The starting design was a 65-residue helical minibinder against an anti-sigma factor antagonist from Actinomycetota.

Starting design: PTALEVKEEAIEFLKKNFPDPAFVDLPSNPLTKVENDPDLSEEEKVEKLQELFKDYQEMHEREQQ

Target: MNPAPFEATAAKLDDGVRVIAIRGELDLSTAADLEAPLEDAVAAGDSSVLIDLTGCEFIDSTGIALIVRAWQRLDGADGNGRLVICCPNEQVRRVLEITGLNLSIPIHDSRDESLAALRS

Computed backbone of the complex, before any changes:
Amino acid sequence: MNPAPFEATAAKLDDGVRVIAIRGELDLSTAADLEAPLEDAVAAGDSSVLIDLTGCEFIDSTGIALIVRAWQRLDGADGNGRLVICCPNEQVRRVLEITGLNLSIPIHDSRDESLAALRS
Amino acid sequence: PTALEVKEEAIEFLKKNFPDPAFVDLPSNPLTKVENDPDLSEEEKVEKLQELFKDYQEMHEREQQ
């Protein structure tokens, strides 16, 4: 198996939404590349954050923990913002579901649906 | 086994085998949602909790590869 290189990129849209987009496999060896832009969003006090997993091919428990802890700081009891996830990949979505992230974090099939959720 | 017993075994498995099982501490999680579902019989709860437990075991096995 020859996994695609991991990439995490971040950009702030004109309406203030911070989009953090993932490509590749999110696990212990790549988690730091996602953690950095999430820490930036927390430090900035962003009110709207999208984690776009469209290019994400695999996620393990390390990646799940990272997202949970970011959610707690952004949207949960300690936060004043909103965090949503775009996840069209069914295998990755299944991991989000068995771990219950979908019960606390809105998960959508497309970026457009995710952005609509943040604007409502 | 009772639904509660299956749930507790699943939580114990997660805490033992995952370095940071942070999702068990979310205000909502699938194990508690199934156990507390008023529309499910005890037998249905046990079945669904055993399916989740199996899913966590498979997740752990994939991470070991």

All structures and changes in binding described here were predicted by computation, and none was checked experimentally.

The binder's second helix lay across a largely nonpolar target surface that included I64, A65, V68, T99, L101 and L103. Its third helix covered target I98 and reached target D60 and S61. Salt bridges joined binder D20 to target R69 and binder D55 to target R94.

## Design 1: positions 22 and 61

The swaps were A to V at position 22, which touched target A65, V68 and R69, and E to A at position 61, which had no stable target contact. Computed binding went up, and both were kept. V22 lay against target A65 and V68, while A61 stayed clear. Valine may have filled the patch better, although the swaps were not tested separately.

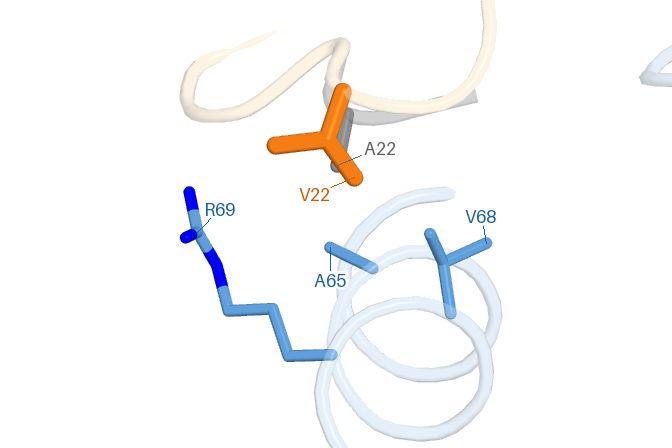
A to V at position 22 beside target A65, V68 and R69, with the old side chain gray, the new one orange and target residues blue. Throughout, dashed lines are the polar contacts of just the one model drawn; the discussion ignores those that don't recur across predictions.

## Design 2: positions 9 and 30

E to A at position 9, outside the interface, accompanied P to Y at position 30, which rested on target I98, T99, G100 and L103. The modelled interface improved, making this the best design so far. Y30 met the same residues, plausibly covering them more fully with its ring. A9 made no lasting contact, though an indirect contribution remained possible.

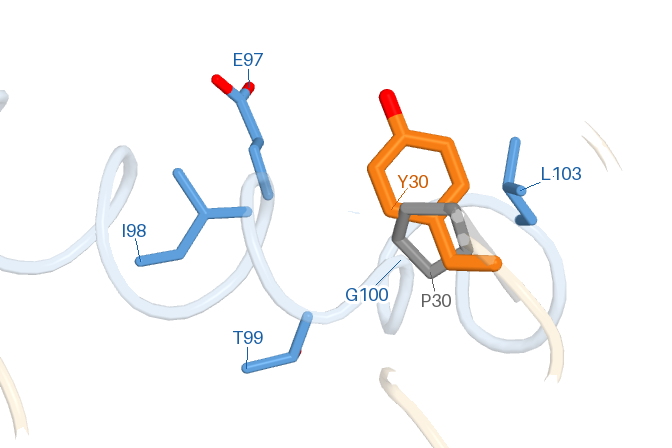
P to Y at position 30, with target I98, T99, G100 and L103.

## Design 3: positions 55 and 63

This design changed D to E at position 55, which contacted target R94 and I98, and E to N at position 63, which hydrogen-bonded to target S61 beside D60. It ranked lower than design 2. E55 preserved the salt bridge, but N63 only grazed the target. Losing the hydrogen bonds probably outweighed any relief from repulsion by target D60.

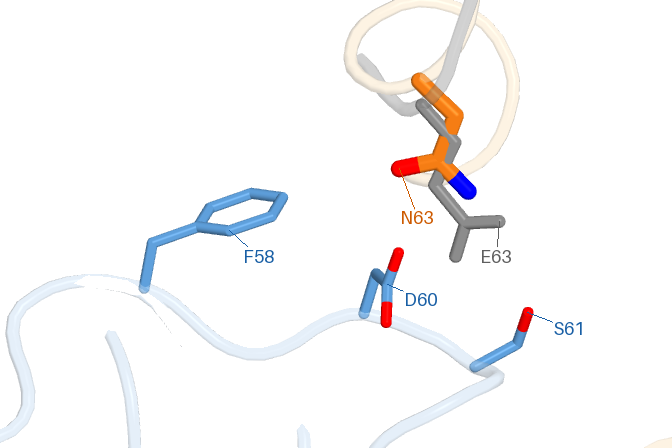
E to N at position 63, near target F58, D60 and S61.

## Design 4: positions 23 and 52

F to L at position 23 replaced a ring lying on target S61, I64 and T99, and L to F at position 52 altered a contact with target I98. Computed binding fell sharply. L23 touched target S61 and A65 but missed I64 and T99, while F52 stayed on I98. Binder L26 and Y30 also left target T99, suggesting that the ring at 23 had supported the surrounding packing.

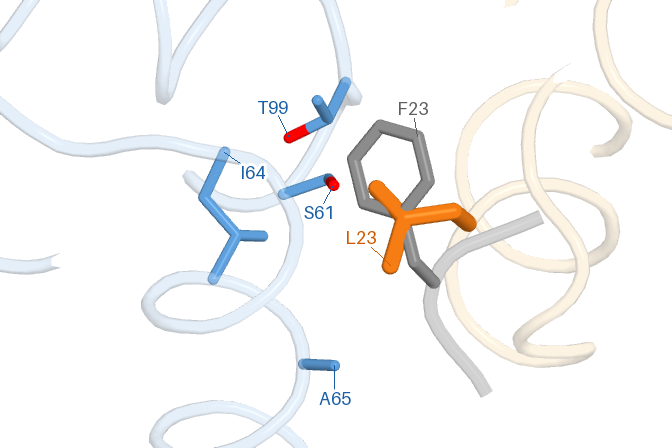
F to L at position 23, among target S61, I64, A65 and T99.

## Design 5: positions 27 and 61

P to V at position 27, next to target T99, came with A to E at position 61, which restored the original residue away from the interface. The ranking was essentially unchanged, and neither swap was kept. V27 still touched target T99, and binder E61 found no steady partner. This hinted that position 22 had mattered more in design 1.

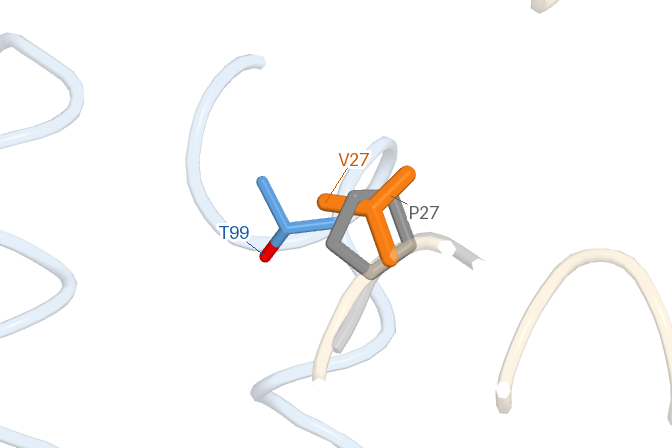
P to V at position 27, beside target T99.

## Design 6: positions 52 and 62

The swaps were L to G at position 52, which touched target I98, and R to L at position 62, which touched target F58. Together they were expected to reduce affinity greatly. Neither new residue held a target contact. Glycine offered no side chain to cover the isoleucine and may also have destabilized the binder's third helix.

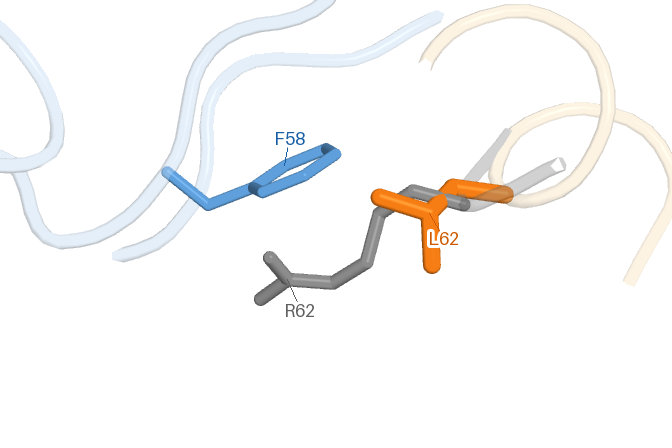
R to L at position 62, with target F58.

## Design 7: positions 22 and 63

V to L at position 22, on target A65, V68 and R69, was paired with E to D at position 63, which bonded to both the side chain and backbone of target S61. The modelled interface deteriorated markedly. L22 lost target A65, and D63 lost the backbone hydrogen bond while remaining near target D60. The shorter acid apparently kept the charge penalty with less compensation.

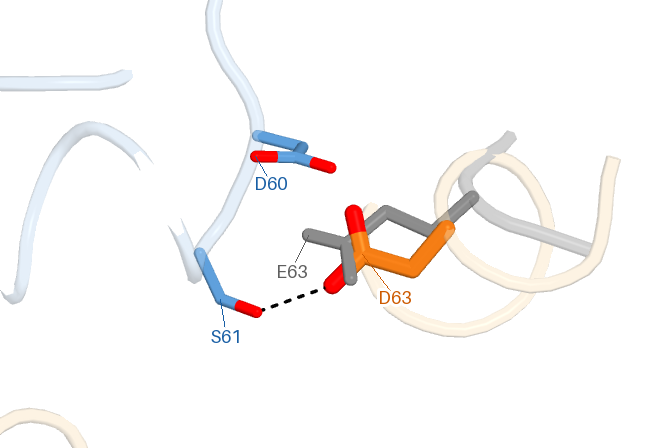
E to D at position 63, beside target D60 and S61.

## Design 8: positions 26 and 63

This design changed L to F at position 26, which contacted target T99 and L101, and E to M at position 63, the hydrogen-bond partner of target S61. The pair was expected to hurt binding. F26 kept target L101 but exchanged T99 for V68 and W71. M63 lay against target D60 and S61 without hydrogen bonds, so similar length alone may not have replaced glutamate.

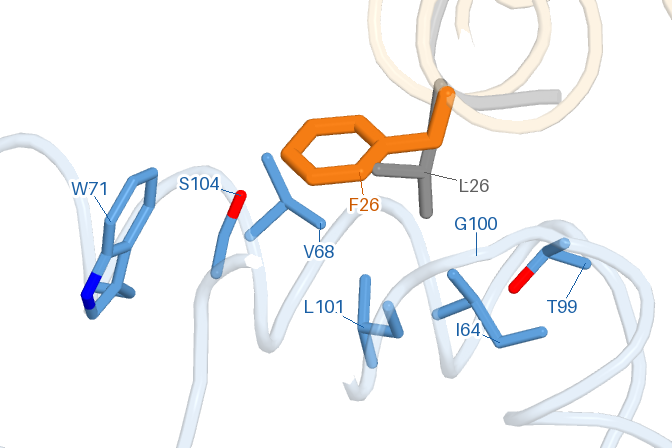
L to F at position 26, with target V68, W71, T99 and L101.

## Design 9: positions 22 and 63

V to I at position 22, over target A65, V68 and R69, was combined with E to D at position 63, beside target D60 and S61. The design ranked far below the best design so far. I22 retained valine's partners, whereas D63 again lacked the bond to the target S61 backbone. The resemblance to design 7 made aspartate the likelier cause.

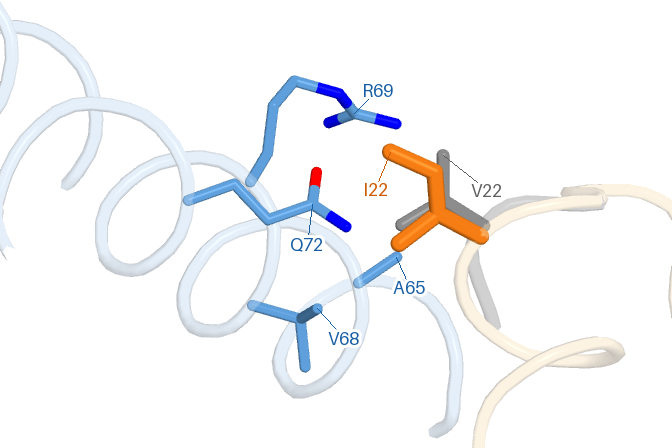
V to I at position 22, near target A65, V68, R69 and Q72.

## Design 10: positions 20 and 23

The swaps were D to N at position 20, which paired with target R69, and F to Y at position 23, which lay on target S61, I64 and T99. Computed binding went down. Neutral N20 touched target A65 and formed no salt bridge, while Y23 kept the ring's contacts. Either the missing charge or a hydroxyl in largely nonpolar surroundings could have been responsible.

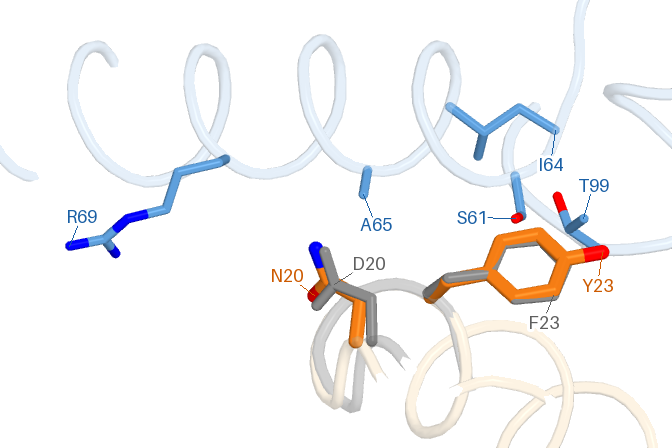
F to Y at position 23 and D to N at position 20, with target S61, I64, A65, R69 and T99.

## Design 11: positions 52 and 63

L to D at position 52, on target I98, came with E to G at position 63, which bonded to target S61. These swaps were expected to hurt binding severely. D52 left target I98 for a salt bridge with R94, G63 held no contact, and binder L26 lost target T99 and L101. The new charge pair seemingly could not offset the lost packing and hydrogen bonds.

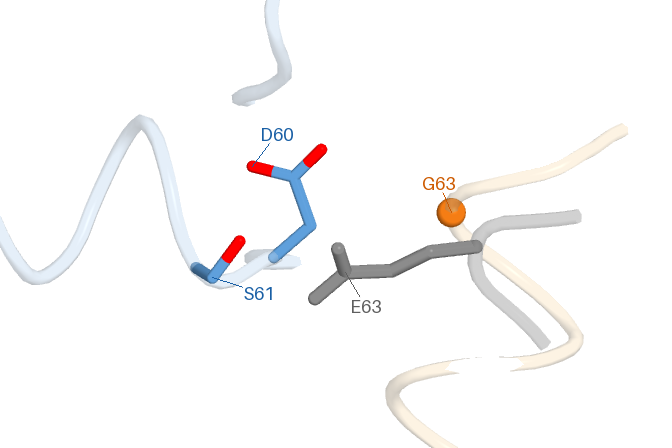
E to G at position 63, with target D60 and S61.

## Design 12: positions 26 and 30

This design changed L to I at position 26, on target T99 and L101, and Y to R at position 30, on target I98, T99, G100 and L103. It ranked lower. I26 added target V68 and G100, and R30 hydrogen-bonded to the backbone of target E97 and I98, although binder K33 lost target L103. The contacts did not readily explain the decline.

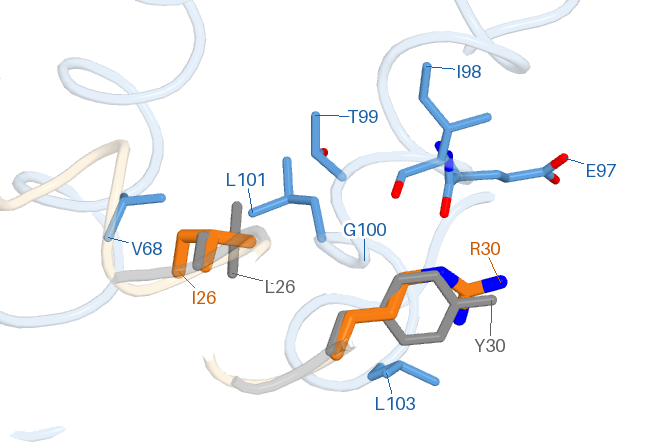
Y to R at position 30 and L to I at position 26, with target V68, E97 through L101, and L103.

## Design 13: positions 22 and 30

V to M at position 22, on target A65, V68 and R69, accompanied Y to M at position 30, which spanned target I98 through G100 and L103. The modelled interface deteriorated. M22 additionally reached target Q72, but M30 retained only target G100. A flexible chain probably covered this stretch less well than a broad ring.

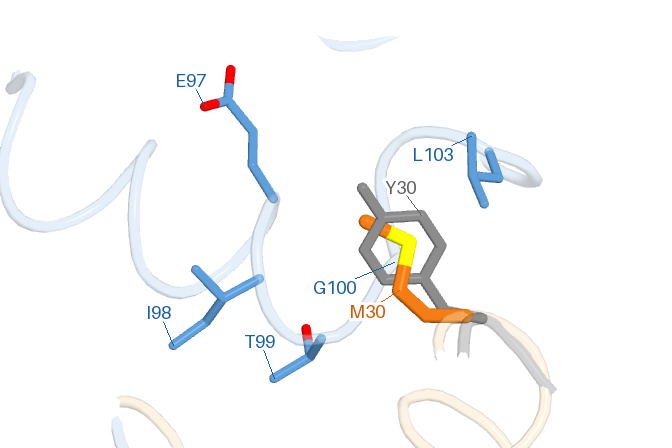
Y to M at position 30, near target I98, T99, G100 and L103.

## Design 14: positions 33 and 59

The swaps were K to S at position 33, which touched target L103, and M to V at position 59, which touched target D60, S61 and V95. They were expected to reduce affinity. S33 lost its contact, and V59 merely brushed target I98. Both side chains appeared too short to reach the former partners.

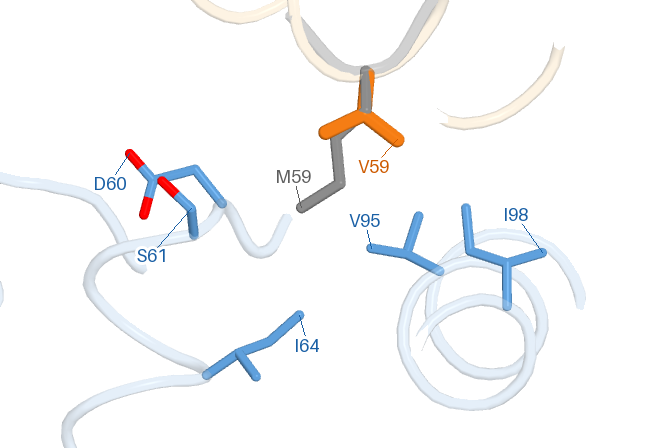
M to V at position 59, among target D60, S61, V95 and I98.

## Design 15: positions 27 and 33

P to T at position 27, beside target T99, was paired with K to F at position 33, beside target L103. Computed binding held about level, so design 2 remained the best design so far. Each new residue kept its predecessor's partner, suggesting that these positions tolerated varied chemistry.

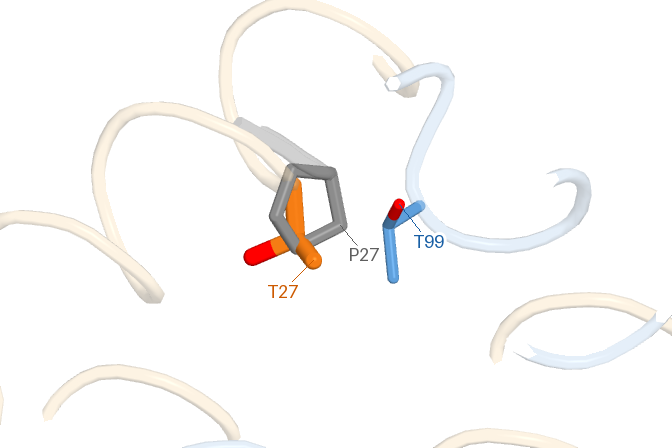
P to T at position 27, next to target T99.

## Design 16: positions 22 and 56

V to Y at position 22, on target A65, V68 and R69, came with Y to N at position 56, which lay against target I98 and hydrogen-bonded to its backbone. The design ranked lower. Y22 traded target V68 for Q72, binder D20 lost its salt bridge, and N56 scarcely reached target I98. Excess bulk at 22 and insufficient reach at 56 were both plausible causes.

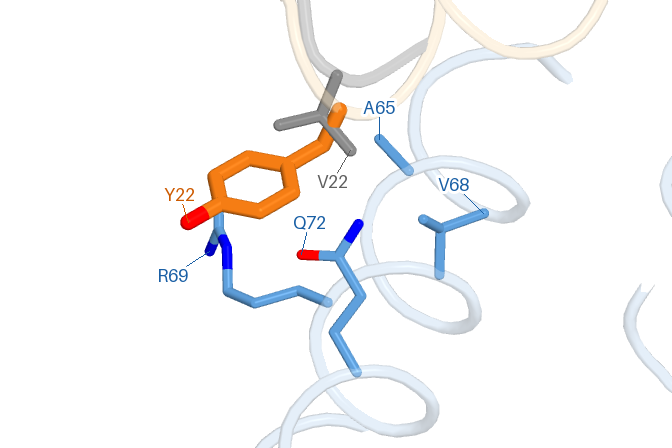
V to Y at position 22, with target A65, V68, R69 and Q72.

## The final design and the target's preferences

Design 2 was the best overall, ranking far above the start with a confidently predicted interface. It carried E to A at position 9, A to V at position 22, P to Y at position 30 and E to A at position 61.

Final design: PTALEVKEAAIEFLKKNFPDPVFVDLPSNYLTKVENDPDLSEEEKVEKLQELFKDYQEMHAREQQ

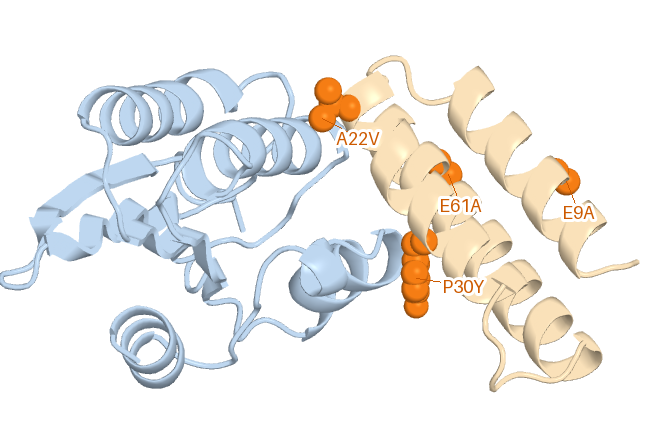
The final complex, with the target pale blue, the binder pale orange and side chains that differ from the start as orange spheres.

Because swaps came in pairs, preferences at single positions remained inferences. The predictions favored a compact nonpolar residue, valine, at binder position 22 against target A65 and V68, phenylalanine at 23 against target I64 and T99, and tyrosine at 30 across target I98 through G100 and L103. They also favored keeping binder L26 on target L101, binder L52 and Y56 on target I98, and the long binder M59 on target V95.

Around this packing, the favored polar groups were acids at binder positions 20 and 55, facing target R69 and R94, and a glutamate at 63 long enough to bond to the target S61 backbone. Binder positions 27, 33 and 61 appeared more permissive. The predictions disfavored designs that removed the rings at 23, 30 or 56, replaced the leucine at 52, or shortened the side chains at 59 or 63, even when new contacts formed elsewhere.